Tuning a nanobody against CowN

The target is CowN, a nitrogen fixation sustaining protein from cyanobacteria: MSQQNINRYISFEGTDCEEKSCRIIDYIKQYIENPPHPSRWSNYFRDKLESSLALGQDELFVVCSQMNNVRSLFREYKNTEALNLLEQVEEDCC

The starting binder is a nanobody: QVQLVESGGGLVQSGDSLRLSCTASGRSISNFFVGWYRQAPGKRRELVADILDSGDTYYADSVKGRFTISRDNTKDTVYLQMNSLKPEDTAVYYCNALDTRRNEEYWGKGTQVTVSS

Here is the predicted structure of the unmutated complex.
């Protein structure tokens, strides 16, 4: 089954949970690499994210298991676009 | 619930040391993230030092090498050792404890640190 066919089925059947969770992880990585200011949450995710992915946890699992902490990170940096995406994932995918 | 009481603040001269204490009552904070924040007049509250439940520590660049955060879980107390104090360290220092599992955050009332030149 091609990647296009898988993506088409996901779009037809649901909410693109895998794609949305990957986008959330990309936001987190941006704050790990270039935090606008020092914060507890960028420090936390700098340590936590690498260990979770090294254990083979996929992006959706990480986002759902860390939902409150991810929300706190995005609130710290006032990223409303990321917060809206996170709420979609929480509602539709967790 | 958790109540946090800070102590150890005061008026000191540049170059002096102070040790702040933050003691919790109610529930244990041994598994919480605990941090020190400070706020100078007219400025936003900023993170100074943090100690995670893992024991990992983090510091603001402005205090690295001068400040040390530590935790004594047998006393439910977190310390901030502040060495080589400078006038720009003058602020109210607040203890913050966060239970990430319950998303519950607690703040102390703060302790004043004033460093004169």

The site spans target R40, W41, N43, Y44, R46, D47, N68, N69 and S72 in helices, and P38, S39 and K78 in loops. Numbering runs sequentially along each chain, without an antibody scheme. Every structure and binding change here is computed, not measured. Substitutions are always in the binder, and each variant is built on and compared with the best design so far, the reference.

Do Y to A at position 58 and L to I at 98 weaken or strengthen predicted binding? Result: They weaken it greatly, leaving no reliable pose. In CDR2, Y58 lies against target N43 and hydrogen bonds to D47, which alanine's methyl cannot do. In CDR3, L98 rests on target R40 and W41. Either substitution could be responsible.

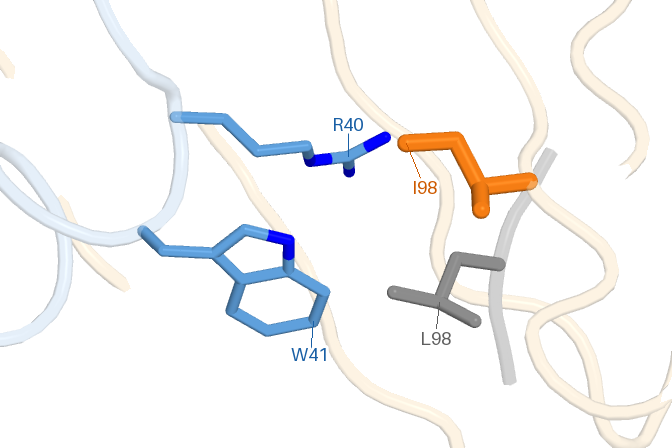
L to I at 98 beside target R40 and W41, with the old side chain gray, the new one orange and target residues blue. Only one of the repeated predictions is pictured each time, with dashes for its possible hydrogen bonds; the text goes by what most predictions agree on, which may be fewer bonds.

How does the variant with S to T at position 54 compare? Result: It is predicted to bind more tightly and becomes the reference. Neither residue holds a steady target contact from this CDR2 position, so the contacts do not explain the gain.

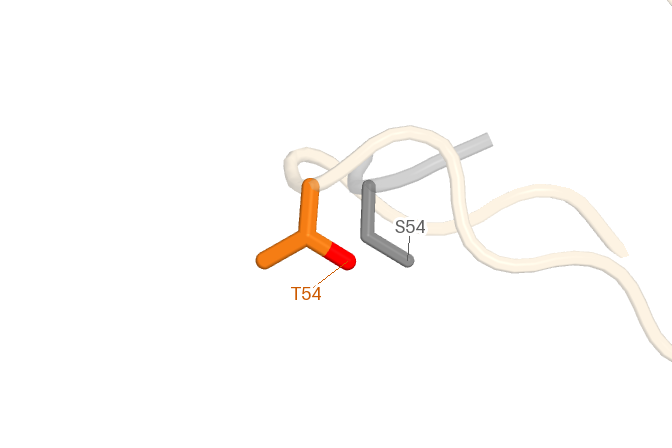
S to T at 54, with no target residue close enough to draw.

Does G to F at position 35 help, hurt or make no difference? Result: It hurts badly in the model, and no dependable pose emerges. G35 in CDR1 only grazes target R40, and there may be no room for a ring.

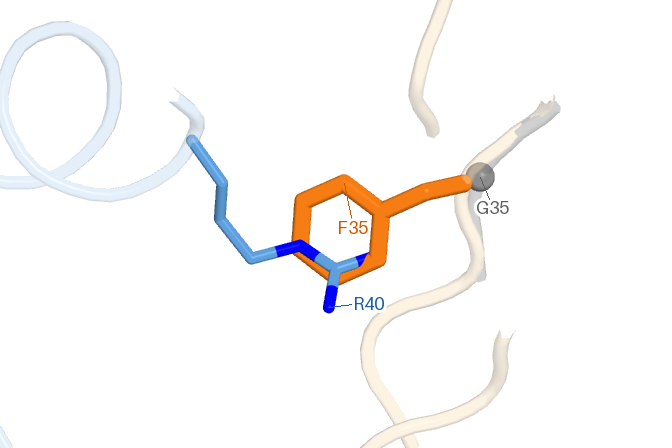
G to F at 35, overlaid on the reference pose near target R40.

Is F to S at position 33 likely to make the binder stickier? Result: No, likely far less sticky, with no trustworthy pose. This CDR1 ring packs against target R40, W41 and Y44, a broad surface that little serine cannot cover in the same way.

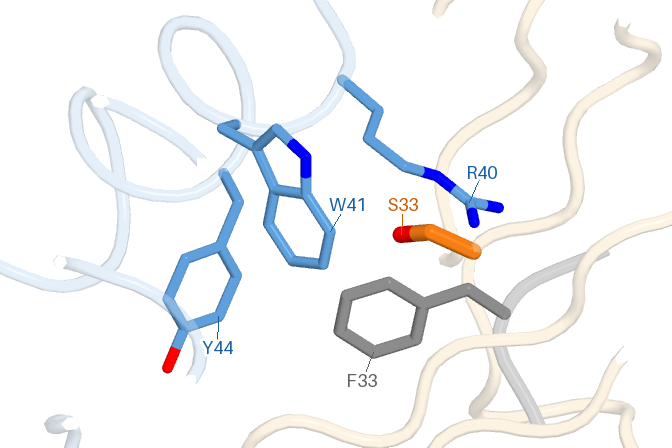
F to S at 33 with target R40, W41 and Y44.

What happens with Y to T at position 58? Result: Predicted binding gets much weaker, and the pose becomes uncertain. Y58 leans on target N43 and D47, hydrogen bonding to the N43 backbone and to D47. Threonine keeps a hydroxyl but probably lacks the reach.

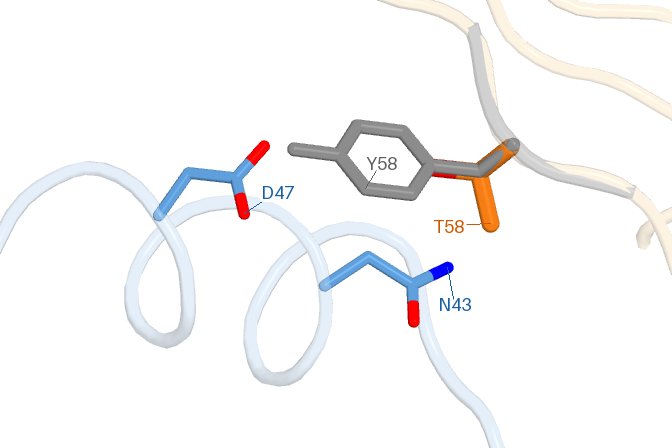
Y to T at 58, overlaid on the reference pose with target N43 and D47.

Say we introduce T to N at position 100 and N to Q at 103: gain, loss or no real change? Result: A predicted gain, and both carry forward. In CDR3, T100 only brushes target W41 and N69, whereas N100 packs against W41 and hydrogen bonds to N69. The longer Q103 turns a glancing touch on target N68 into packing. Either or both could supply the gain.

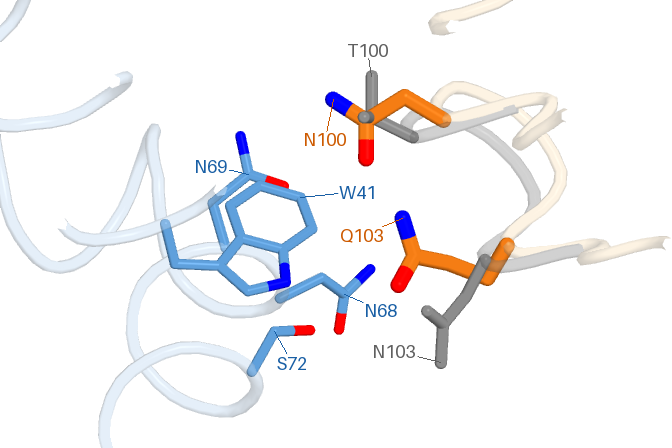
T to N at 100 and N to Q at 103 with target W41, N68, N69 and S72.

Do N to G at position 31 and F to S at 33 weaken or strengthen the modelled interaction? Result: They weaken it sharply, and the binder cannot be placed reliably. N31 has no lasting target contact, and adding glycine there does not make up for removing the ring from target R40, W41 and Y44.

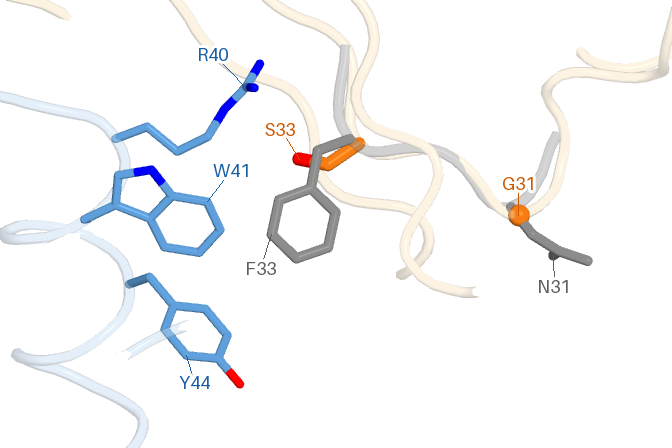
F to S at 33 and N to G at 31, overlaid on the reference pose with target R40, W41 and Y44.

How does the variant with I to V at position 29 and F to L at 32 compare? Result: It is predicted to bind far more weakly, with no convincing pose. Neither original residue steadily touches the target, so any explanation, such as a change in CDR1 shape, is a guess.

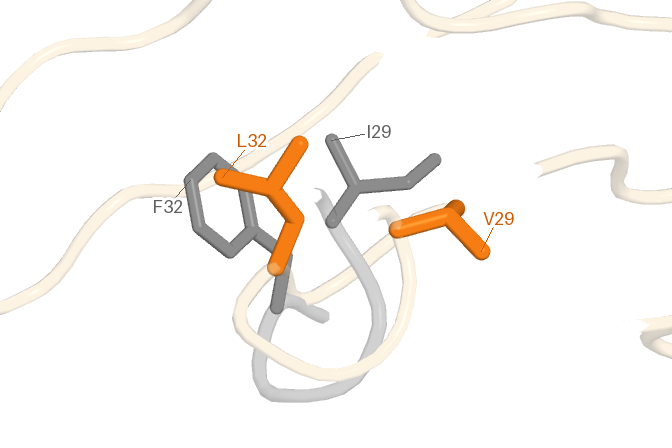
I to V at 29 and F to L at 32, overlaid on the reference pose with no target residue close enough to draw.

Does F to S at position 33 help or hurt by itself, now that N100 and Q103 are present? Result: It hurts predicted binding severely, again without a settled pose. The reference still seems to depend on the ring's packing against target R40, W41 and Y44.

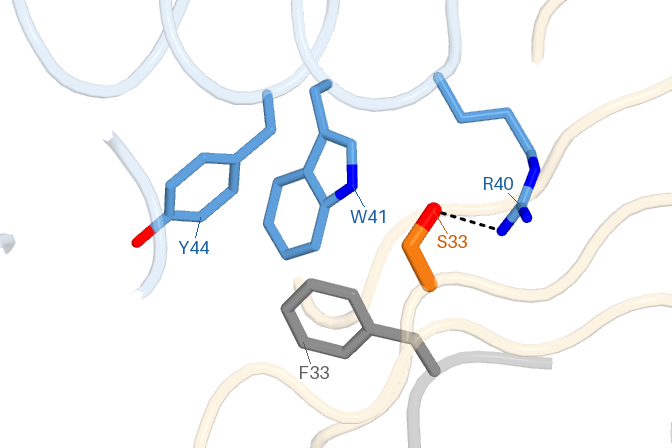
F to S at 33 beside target R40, W41 and Y44.

Is D to Q at position 50 likely to make the binder stickier? Result: No, likely much less sticky, and the pose is unresolved. D50 in CDR2 packs against target R40 and forms a salt bridge with it. Glutamine is longer and neutral, so it cannot pair charges with arginine.

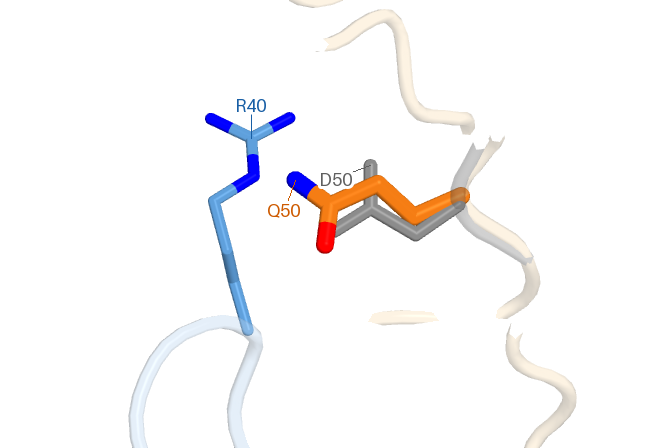
D to Q at 50, overlaid on the reference pose with target R40.

What happens with F to L at position 33, T to S at 54 and T to P at 57? Result: Predicted binding falls steeply, with no credible pose. Leucine replaces the ring lying on target R40, W41 and Y44. Positions 54 and 57 lack steady contacts, but the first undoes an earlier gain and proline could distort CDR2. The blame cannot be divided.

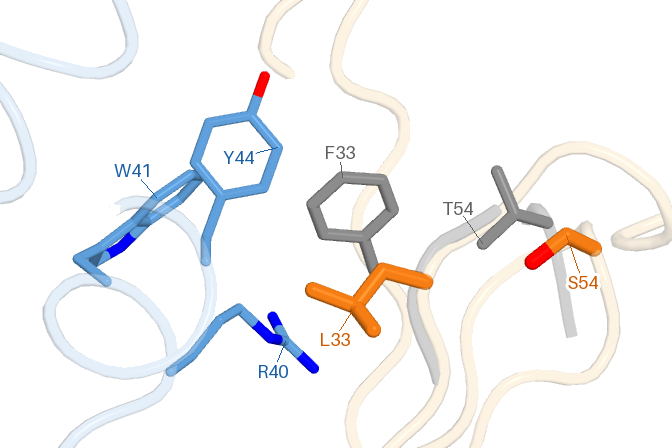
F to L at 33 and T to S at 54, overlaid on the reference pose with target R40, W41 and Y44.

Say we put in Y to R at position 58: gain, loss or no real change? Result: A large predicted loss, leaving the pose in doubt. Arginine could in principle pair with target D47, but it apparently cannot replace tyrosine's hydrogen bond there together with its flat packing on N43 and D47.

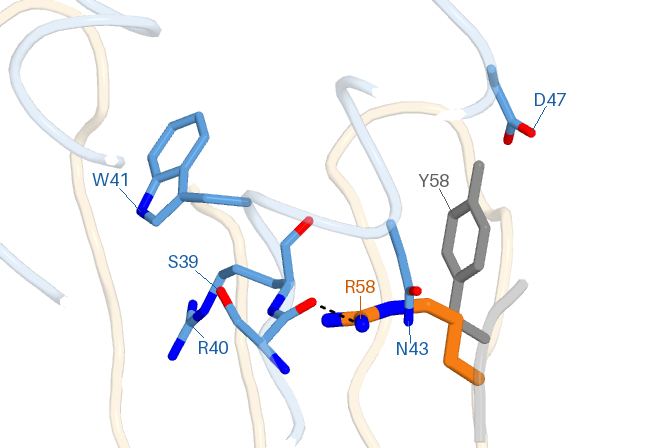
Y to R at 58 with target S39, R40, W41, N43 and D47.

Do V to W at position 34 and Y to Q at 58 weaken or strengthen predicted binding? Result: They weaken it greatly, and no firm pose is found. V34 in CDR1 scarcely meets target R40, and bulky tryptophan may disturb the nanobody's own packing. Glutamine also removes the ring from target N43 and D47, so either could be at fault.

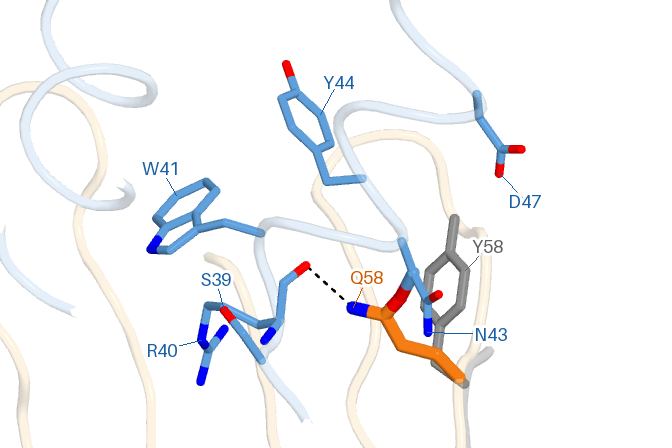
Y to Q at 58 with target S39, R40, W41, N43, Y44 and D47.

How does the variant with D to N at position 50 and N to Q at 96 compare? Result: It is expected to bind far more weakly and has no reliable pose. Both original residues hold target R40, D50 by a salt bridge and N96 in CDR3 by a hydrogen bond. Removing the charge fits the earlier loss at 50, though lengthening 96 may contribute.

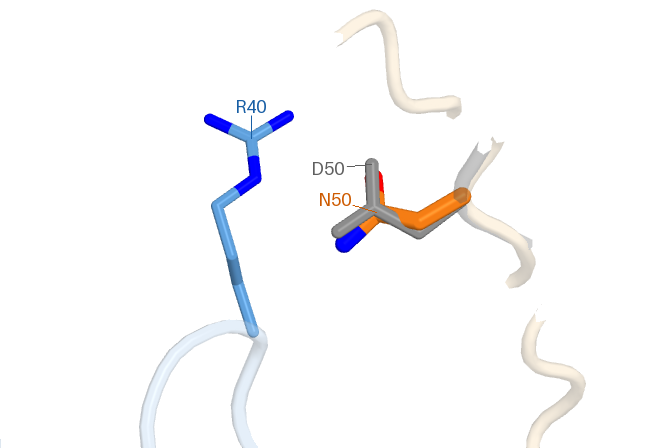
D to N at 50, overlaid on the reference pose with target R40.

Do F to S at position 33, D to N at 56 and N to T at 100 help, hurt or make no difference? Result: They help in the model, and this variant becomes the reference. In CDR2, D56 sits near the like charge of target D47, while neutral N56 packs against it and hydrogen bonds to it. S33 trades ring packing for side-chain and backbone hydrogen bonds to target R40. T100 packs on target W41 and Y44 and bonds to N69 through the backbone.

In the binder's framework, Y37 now meets target R40 and L47 meets P38, although R44 comes near the like charge of target K78. Serine at 33 loses badly alone, so context matters. Relieving the repulsion at 56 may permit a different fit, but no variant isolates that effect.

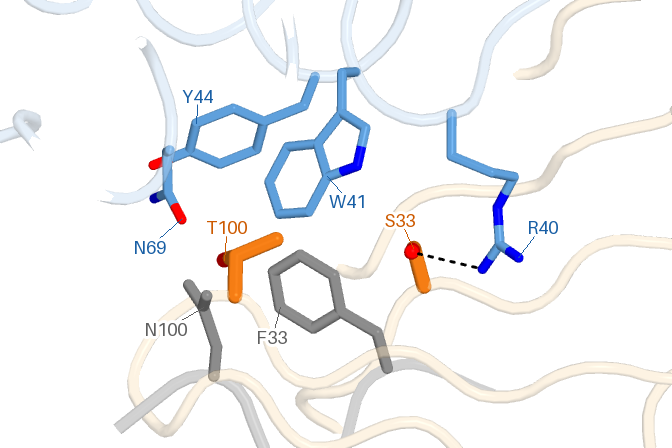
N to T at 100 and F to S at 33 with target R40, W41, Y44 and N69.

Are G to D at position 35 and A to Y at 97 likely to make the binder stickier? Result: No, likely far less sticky, with no dependable pose. Both small residues, in CDR1 and CDR3 respectively, just skim target R40. Crowding may outweigh any attraction between aspartate and arginine, consistent with phenylalanine's loss at 35.

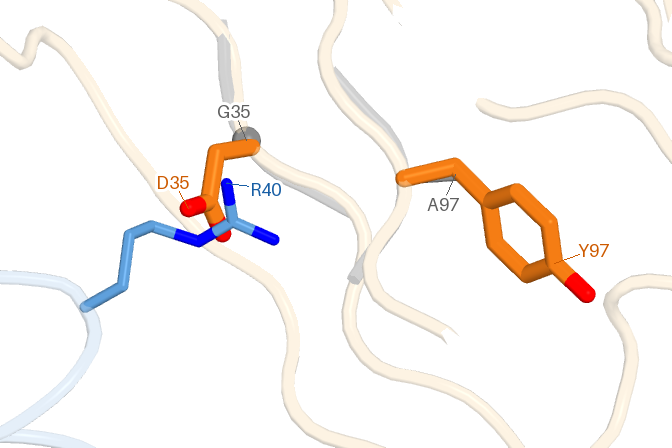
G to D at 35 and A to Y at 97, overlaid on the reference pose with target R40.

What happens with L to D at position 98 and T to I at 100? Result: Predicted binding gets weaker. D98 gains a salt bridge to target R40 but gives up leucine's packing on R40 and W41. I100 still rests on target W41 and Y44 but loses the backbone bond to N69. Binder S33 now only packs against R40 without hydrogen bonding, and binder Y37 loses its packing there. The new charge pair apparently does not cover these costs.

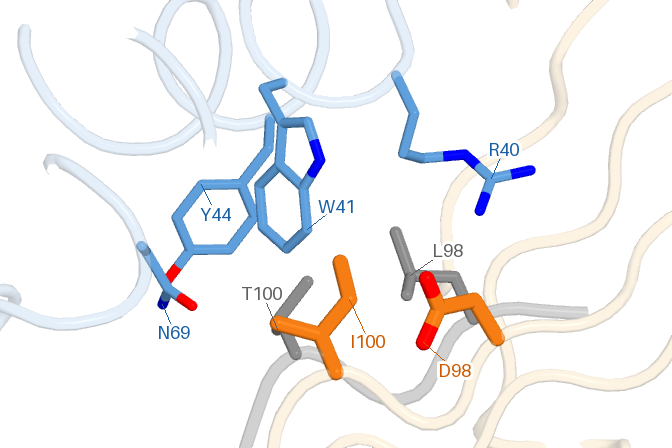
T to I at 100 and L to D at 98 with target R40, W41, Y44 and N69.

Say we combine I to V at position 29, N to G at 31 and F to L at 32: gain, loss or no real change? Result: A predicted loss. None of these positions holds the target before or after, yet neighboring S33 loses its side-chain hydrogen bond to target R40, suggesting that CDR1 shifts.

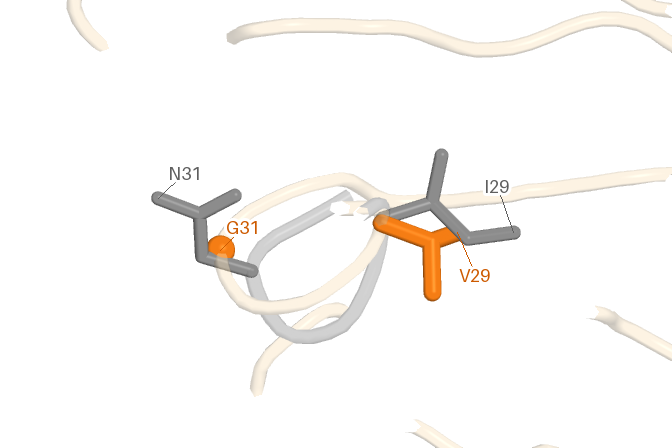
I to V at 29 and N to G at 31, with no target residue close enough to draw.

Does I to V at position 29 alone weaken or strengthen predicted binding? Result: Neither; it holds about steady, and the reference stays. Both residues lack steady target contacts. The preceding loss therefore probably involves position 31, position 32 or the combination.

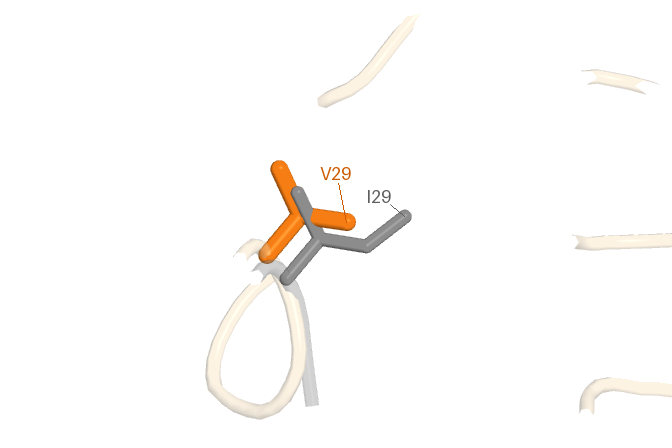
I to V at 29, with no target residue close enough to draw.

The best design carries F to S at 33, S to T at 54, D to N at 56 and N to Q at 103, with position 100 back to threonine. It has a confidently modelled interface and is predicted to bind far better than the start: QVQLVESGGGLVQSGDSLRLSCTASGRSISNFSVGWYRQAPGKRRELVADILDTGNTYYADSVKGRFTISRDNTKDTVYLQMNSLKPEDTAVYYCNALDTRRQEEYWGKGTQVTVSS

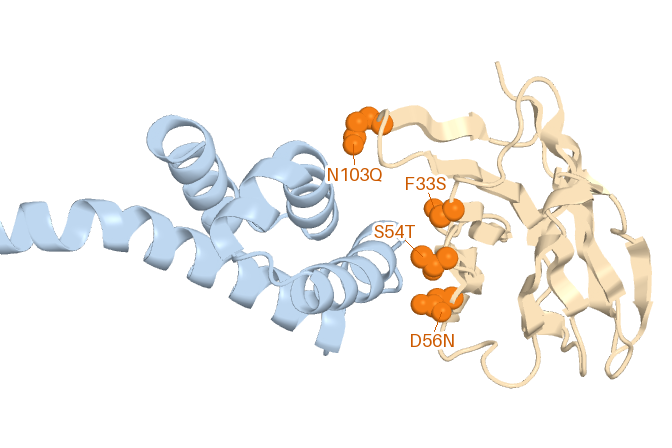
The final complex, with the target pale blue, the binder pale orange and side chains that differ from the start as orange spheres.

The predictions favor a binder that surrounds target R40, with a negative charge from D50, hydrogen bonds from S33 and N96, and packing from Y37, L47 and L98. Target W41 and Y44 suit nonpolar contact, with L98 on W41 and T100 on both. Serine at 33 is favored only alongside N56 and T100; the earlier references prefer phenylalanine.

Around target D47, the favored groups are neutral hydrogen bonders: N56, Y58 and, in the final model, T54. Tyrosine at 58 also packs on target N43 and R46, and every variant replacing it fares far worse. At target N68 and N69, the amide of Q103 provides packing and a hydrogen bond.

The predictions argue against neutralizing D50, enlarging G35, or assuming that an extra salt bridge repays lost packing. A negative charge beside target D47 also looks best avoided, and CDR1 positions 31 and 32 deserve caution even though they make no steady contact.